# Mutating a minibinder against the Rpn6 N-terminal domain

The target is the 26S proteasome regulatory subunit Rpn6 N-terminal domain-containing protein from Boreoeutheria.

Target sequence: MAAAAVVEFQREASIDILHSIVKRDIQENDEEAVQVKEQSILELGSLLAKTGQAAELGGLLKYVRPFLNSISKAKAARLVRSLLDLFLDMEAATGQEVELCLDGEIA

Starting binder sequence: SRRRRRRRRILRFARAQIRKFRKQIRKLRRILRKLENGEELTEEELDILENPEDIVEEIMDMFQQIVEFLEEFRRGN

The two are predicted to dock like this:
């Protein structure tokens, strides 16, 4: 089995694990649990963006909404800004595809 | 050809939606950076941030529409 197949399996397992951590209810005063959930949201978002899973990245935001109320406004702003950067990265690739198709249709 | 013209109209609409999405995201990103740093926000910026949960939902809806539109384009070929 090639190293690429092992990496792909590990990525899929990481997404499943991160989904479970993101969905888990936590105590708002448990600072360690809050930090783990925040990091897991960012890691899951990054993996979804890197693999082009736009619908799943959009779905992640639904799980994030109640979590935003359990952290400070500054942390919430930072988390949302980081997630917006992931959307911009994905949109850049999509926008390039649309521009290339338009060039081909004109030619 | 009529087929090529239809495809161009669809792609121009997608491009317009992508530009709108990009502009909205960059605007929100600037506002959130200001909020994170404690910078003073304008009245317009404060109105946008009145419901942070609604901002997230709006972004999700806009992005979902773009994805669905492109999938329709690929199927409609």
């Amino acid at each position: 089995m090639a190293a690429a197949a092992v990496v792909e399996f590990q990525r899929e397992a990481s997404i499943d694990i991160l989904h479970s951590i993101v969905k888990r209810d936590i105590q708002e005063n448990d600072e360690e649990a809050v930090q783990v959930k925040e990091q897991s949201i960012l890691e899951l978002g990054s993996l979804l963006a890197k693999t082009g899973q736009a619908a799943e990245l959009g779905g992640l935001l639904k799980y994030v909404r109640p979590f935003l109320n359990s952290i400070s406004k500054a942390k919430a702003a930072r988390l949302v800004r980081s997630l917006l950067d992931l959307f911009l990265d994905m949109e850049a690739a999509t926008g390039q595809e649309v521009e290339l198709c338009l060039d081909g249709e004109i030619a | 050809s009529r087929r090529r013209r239809r495809r161009r109209r669809i792609l121009r609409f997608a491009r317009a939606q992508i530009r709108k999405f990009r502009k909205q995201i960059r605007k929100l990103r600037r506002i959130l950076r200001k909020l994170e740093n404690g910078e003073e926000l304008t009245e317009e910026e404060l109105d946008i941030l009145e419901n942070p949960e609604d901002i997230v939902e709006e972004i999700m809806d806009m992005f979902q529409q773009i994805v669905e539109f492109l999938e329709e384009f690929r199927r409609g070929n």

All structures here are computer models, and their binding effects are predicted rather than measured.

## Isoleucine 18 to phenylalanine

Q: What happens when the binder's isoleucine 18 becomes phenylalanine?

A: The mutation is predicted to be neutral. Ile18, in the binder's first helix, rests against the target's Glu91, Gly95 and Val98. The larger ring keeps Glu91 and trades the other neighbors for Thr94, apparently an even exchange. The starting design remains the parent sequence.

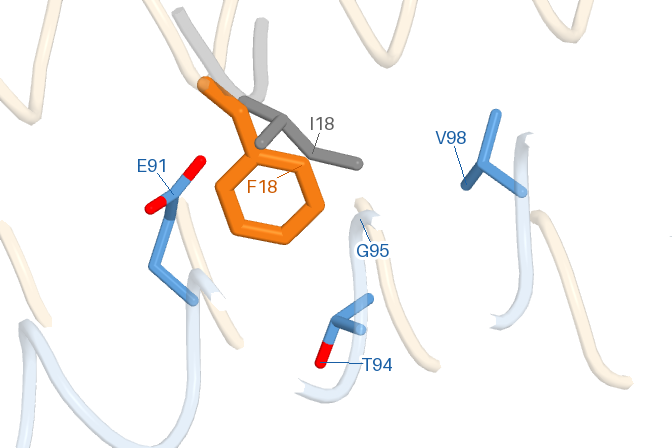
Isoleucine 18 to phenylalanine near Glu91, Thr94, Gly95 and Val98, with the old side chain gray, the new one orange and target residues blue. Each close-up shows one of several predicted models, with close polar atoms joined by dashes; the text counts only contacts that most of the models share.

## Arginine 22 to lysine

Q: How does changing arginine 22 to lysine affect the first helix's contacts?

A: The modelled interaction is about as strong as before. Both side chains lie against the target's Glu91 and form a salt bridge with it, so either positive group seems to serve. The parent sequence keeps arginine.

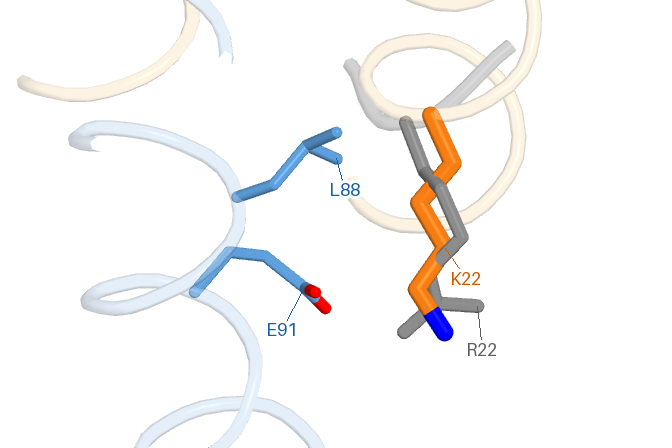
Arginine 22 to lysine, with the target's Leu88 and Glu91.

## Leucine 32 to isoleucine

Q: Further along that helix, what does leucine 32 to isoleucine do?

A: The predicted effect is neutral, and leucine stays. Both isomers nestle against the target's Ala77, Val80 and Arg81. This patch appears to accept a greasy side chain of this size with either branching pattern.

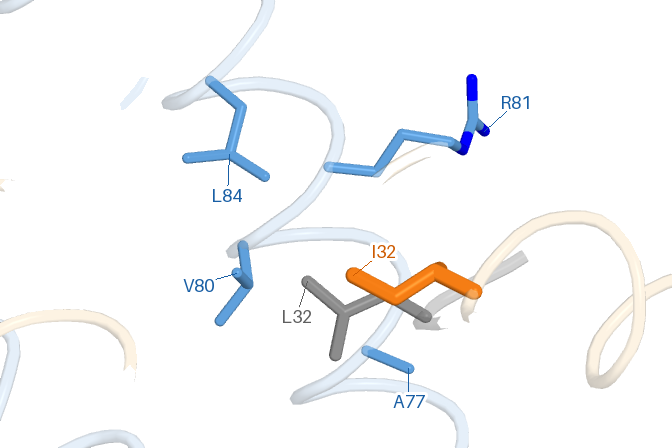
Leucine 32 to isoleucine beside the target's Ala77, Val80, Arg81 and Leu84.

## Leucine 28 to methionine

Q: What comes of mutating leucine 28 to methionine?

A: The modelled interface holds steady, and the mutation is set aside. Leu28 sits against the target's Leu84, which the more flexible methionine only grazes. The binder's Arg29 picks up contact with Leu84, perhaps compensating.

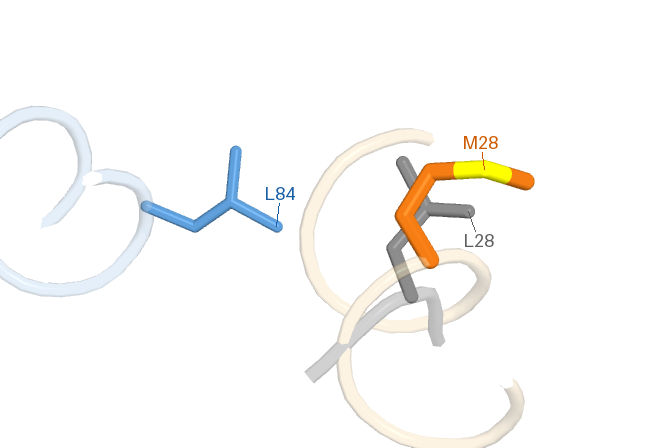
Leucine 28 to methionine, next to the target's Leu84.

## Arginine 15 to glutamine

Q: What is the effect of arginine 15 to glutamine, which removes a first-helix charge?

A: Predicted binding hardly changes. Glutamine preserves the contact with the target's Leu102 but loses the salt bridge to Glu99. That pairing may be dispensable, possibly because the binder's Arg19 also pairs with Glu99. Arg15 is retained.

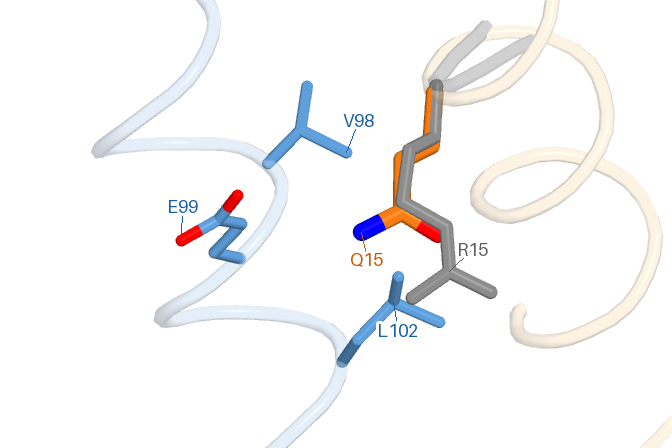
Arginine 15 to glutamine, with the target's Val98, Glu99 and Leu102.

## Leucine 70 to glutamate

Q: How does the binder's second helix respond to leucine 70 to glutamate?

A: The mutation is predicted to be neutral and is not kept. Leu70 covers the target's Thr94 and Val98, whereas the charged glutamate finds no lasting partner. The binder shifts, loosening near the target's Cys101 and Leu102 while gaining contacts around Val80 and Leu84, which may balance out.

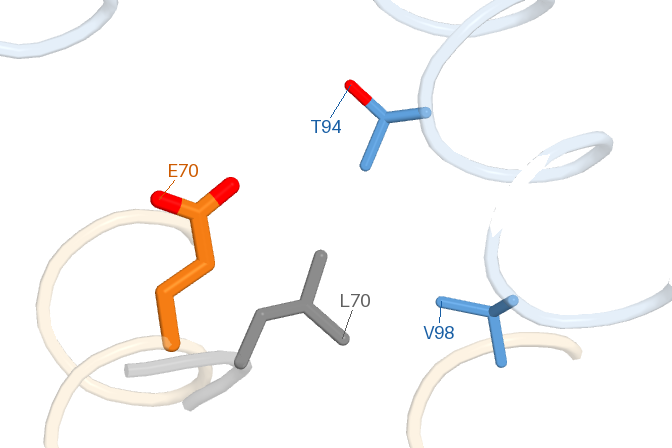
Leucine 70 to glutamate, with the target's Thr94 and Val98.

## Proline 52 to leucine

Q: What follows from proline 52 to leucine, early in the second helix?

A: The modelled interaction gets much stronger, and this variant becomes the parent sequence. Pro52 has no consistent contact with the target, and leucine merely brushes Val80, which hardly explains so large a gain. Replacing the rigid proline may let the helix settle differently: the binder's neighboring Glu53 now lies against the target's Leu61 and Lys62.

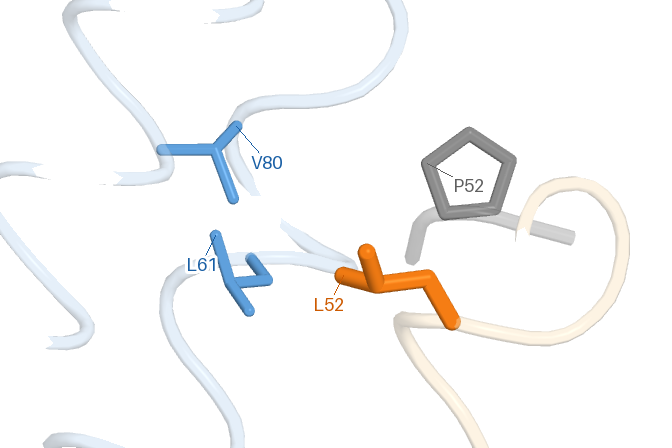
Proline 52 to leucine near the target's Leu61 and Val80, with the old binder laid onto the new pose.

## Arginine 74 to histidine

Q: With Leu52 in place, what does arginine 74 to histidine do?

A: Its predicted effect is neutral, so the parent sequence stands. Arg74, near the end of the second helix, forms a salt bridge with the target's Glu97. The shorter, mostly uncharged histidine gives this up and only skims Cys101, suggesting that the bridge contributes little.

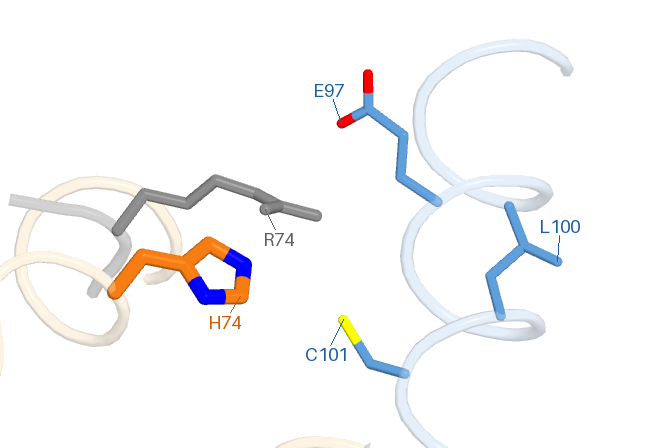
Arginine 74 to histidine, with the target's Glu97, Leu100 and Cys101.

## Phenylalanine 63 to leucine

Q: How does phenylalanine 63 to leucine fare in the middle of the second helix?

A: The modelled interface neither improves nor deteriorates appreciably. Leucine reaches the same target residues as the ring: Ala54, Met90, Glu91 and Thr94. Hydrophobic bulk seems sufficient here, aromatic or not. Phe63 stays.

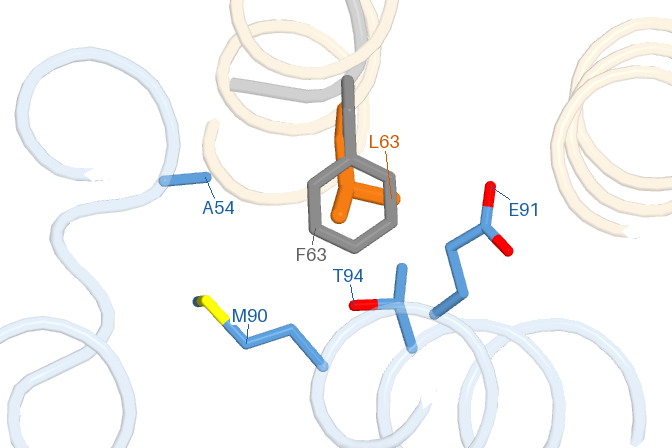
Phenylalanine 63 to leucine among the target's Ala54, Met90, Glu91 and Thr94.

## Leucine 11 to alanine

Q: Back in the first helix, what is the result of leucine 11 to alanine?

A: The mutation is predicted to be strongly deleterious and is dropped. Alanine still meets the target's Cys101 and Leu102, as leucine does, but a methyl group presumably buries far less of this hydrophobic surface. The salt bridge from the binder's Arg19 to the target's Glu99 also disappears.

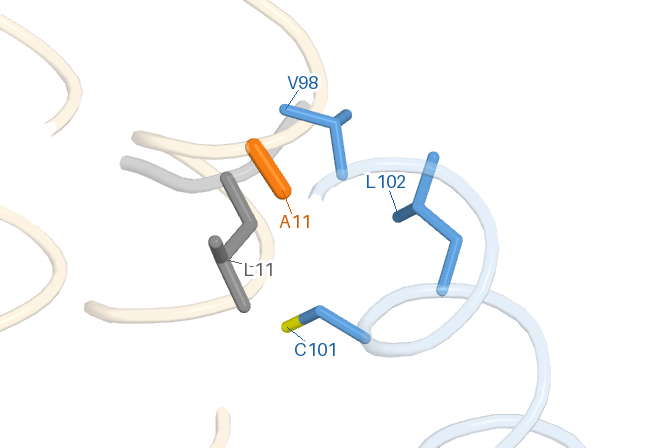
Leucine 11 to alanine, facing the target's Val98, Cys101 and Leu102.

## Isoleucine 18 to phenylalanine, alongside Leu52

Q: What does isoleucine 18 to phenylalanine do in the current parent sequence?

A: This time it is predicted to improve binding, and Phe18 joins Leu52 in the parent sequence. Isoleucine here touches the target's Glu91, Thr94 and Gly95. The ring keeps Glu91 and Thr94 and may cover them more fully, while the binder's Arg12 and Arg15 gain packing against the target's Leu102 and Glu99, respectively. The same mutation was neutral with Pro52, so its value appears to depend on how the rest of the binder sits.

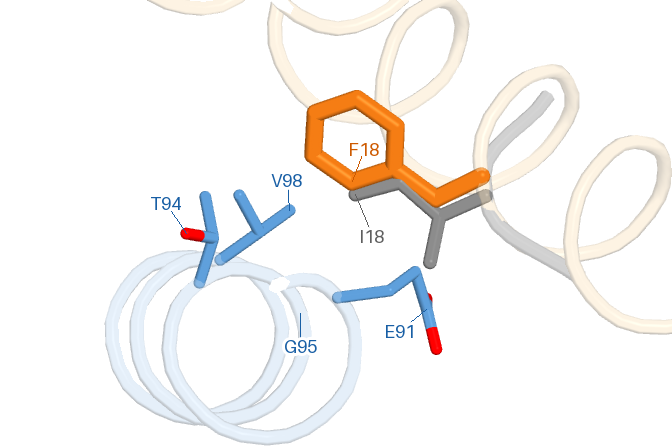
Isoleucine 18 to phenylalanine in the Leu52 binder, with the target's Glu91, Thr94, Gly95 and Val98.

## Glutamate 53 to glutamine

Q: What happens with glutamate 53 to glutamine, next door to Leu52?

A: The predicted effect is negative, so glutamate stays. Glu53 lies against the target's Leu61, Lys62 and Arg65, and glutamine loses Arg65. Since the side chains are similar in shape, the acid's attraction to this positive patch probably matters, even without a salt bridge of its own.

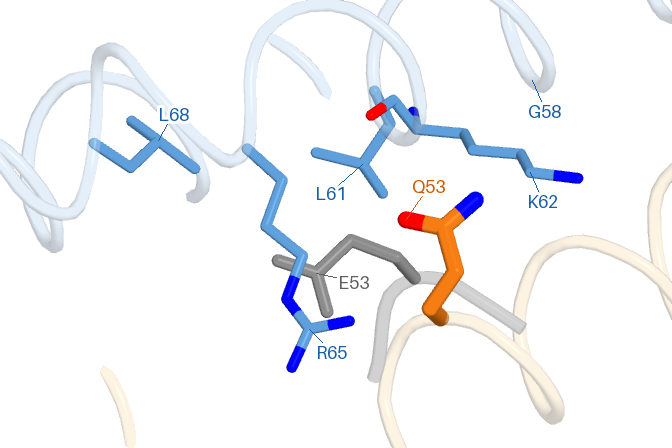
Glutamate 53 to glutamine near the target's Leu61, Lys62 and Arg65.

## Isoleucine 59 to methionine

Q: How does isoleucine 59 to methionine affect the second helix's fit?

A: The modelled interaction gets weaker, and the mutation is discarded. Ile59 presses against the target's Phe87, while methionine makes only glancing contact. The compact, branched side chain likely fits that ring better than a flexible one does.

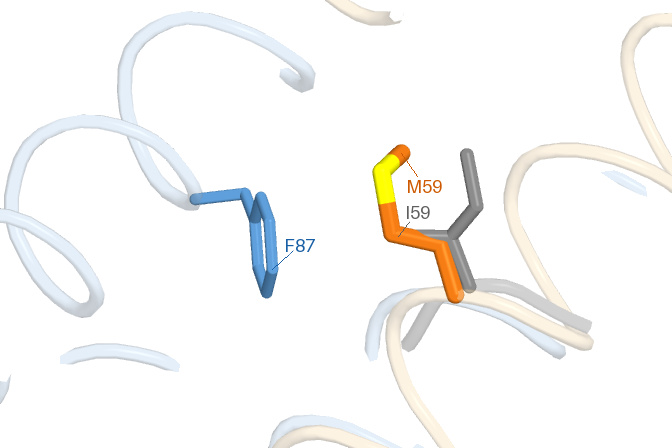
Isoleucine 59 to methionine beside the target's Phe87.

## Leucine 70 to glutamate, alongside Phe18 and Leu52

Q: What does leucine 70 to glutamate do in this background?

A: It is predicted to impair binding and is not adopted. Leu70 now only grazes the target's Val98, and glutamate again has no stable partner, so direct contacts explain little. The binder takes a different pose. Both trials at this position move the binder, and this parent sequence may have more to lose by moving.

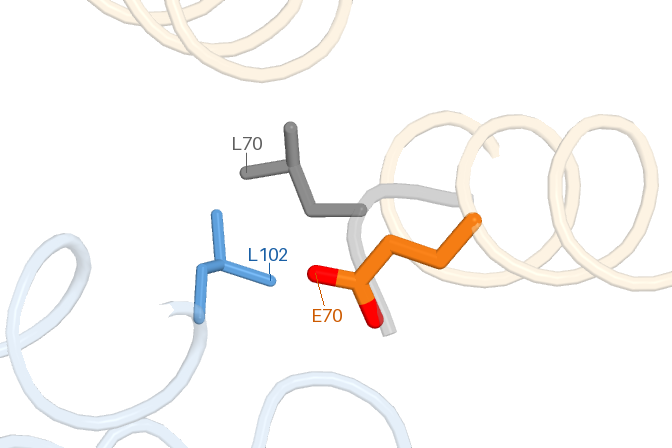
Leucine 70 to glutamate with the target's Leu102, the old binder laid onto the new pose.

## Leucine 32 to glutamate

Q: How does the first helix take leucine 32 to glutamate?

A: The modelled interface deteriorates, so Leu32 remains. Glutamate forms a salt bridge with the target's Arg81 and touches Arg78, but abandons Ala77 and Val80. The binder shifts, and its Leu11 loses the target's Cys101. Together with the neutral isoleucine result, this suggests that hydrophobic packing is worth more here than a charge pair.

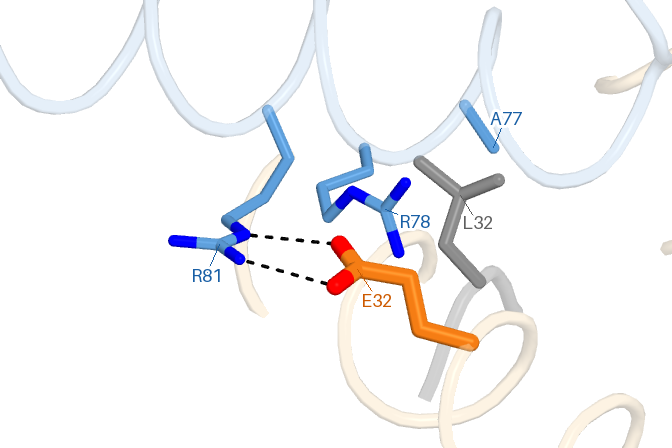
Leucine 32 to glutamate near the target's Ala77, Arg78 and Arg81, with the old binder laid onto the new pose.

## Phenylalanine 18 to valine

Q: What is the outcome of phenylalanine 18 to valine?

A: The predicted effect is strongly negative, and phenylalanine is kept. Valine touches the target's Glu91 and Gly95 but loses Thr94, and the binder's Leu11 and Arg12 lose the target's Val98 and Leu102, respectively. With Leu52 present, the predictions favor phenylalanine over both isoleucine and valine, which points to a need for bulk.

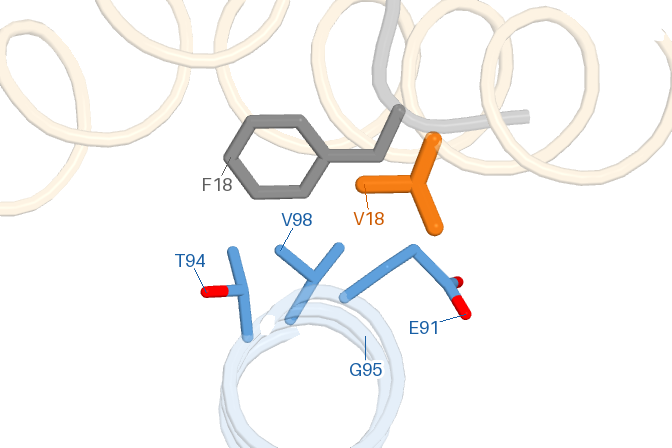
Phenylalanine 18 to valine, with the target's Glu91, Thr94, Gly95 and Val98.

## What this target wants from a binder

The best design carries proline 52 to leucine and isoleucine 18 to phenylalanine. It is predicted to bind much better than the starting design, with a confidently modelled interface.

Final binder sequence: SRRRRRRRRILRFARAQFRKFRKQIRKLRRILRKLENGEELTEEELDILENLEDIVEEIMDMFQQIVEFLEEFRRGN

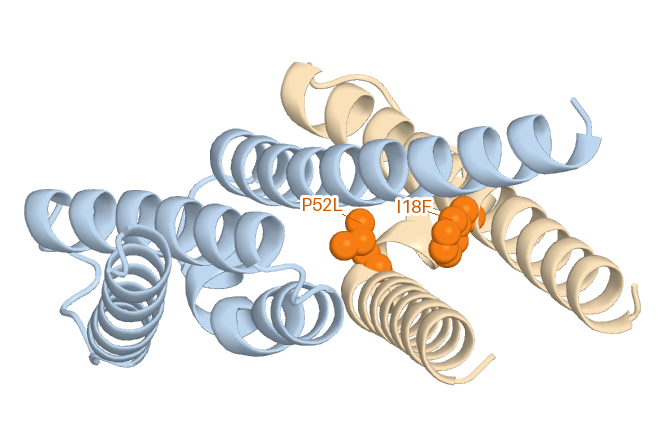
The final complex, with the target pale blue, the binder pale orange and the side chains that differ from the start as orange spheres.

The predictions favor substantial hydrophobic side chains along both binder helices. In the first, that means leucine at 11 against the target's Val98, Cys101 and Leu102, phenylalanine at 18 over Glu91 and Thr94, and leucine or isoleucine at 32 against Ala77 and Val80. In the second, it means isoleucine at 59 against the target's Phe87, and phenylalanine or leucine at 63 near Ala54 and Met90. Leucine is strongly preferred to proline at 52, probably for indirect reasons.

Charge matters selectively in these models. The binder's Glu53 is favored beside the target's Lys62 and Arg65, whereas lysine can stand in at 22, and the salt bridges from 15 and 74 can each go at little predicted cost.

The changes to avoid, according to the predictions, are shrinking binder residues 11 or 18, removing the charge at 53, placing methionine at 59, and introducing glutamate at 32 or, once Phe18 and Leu52 are present, at 70.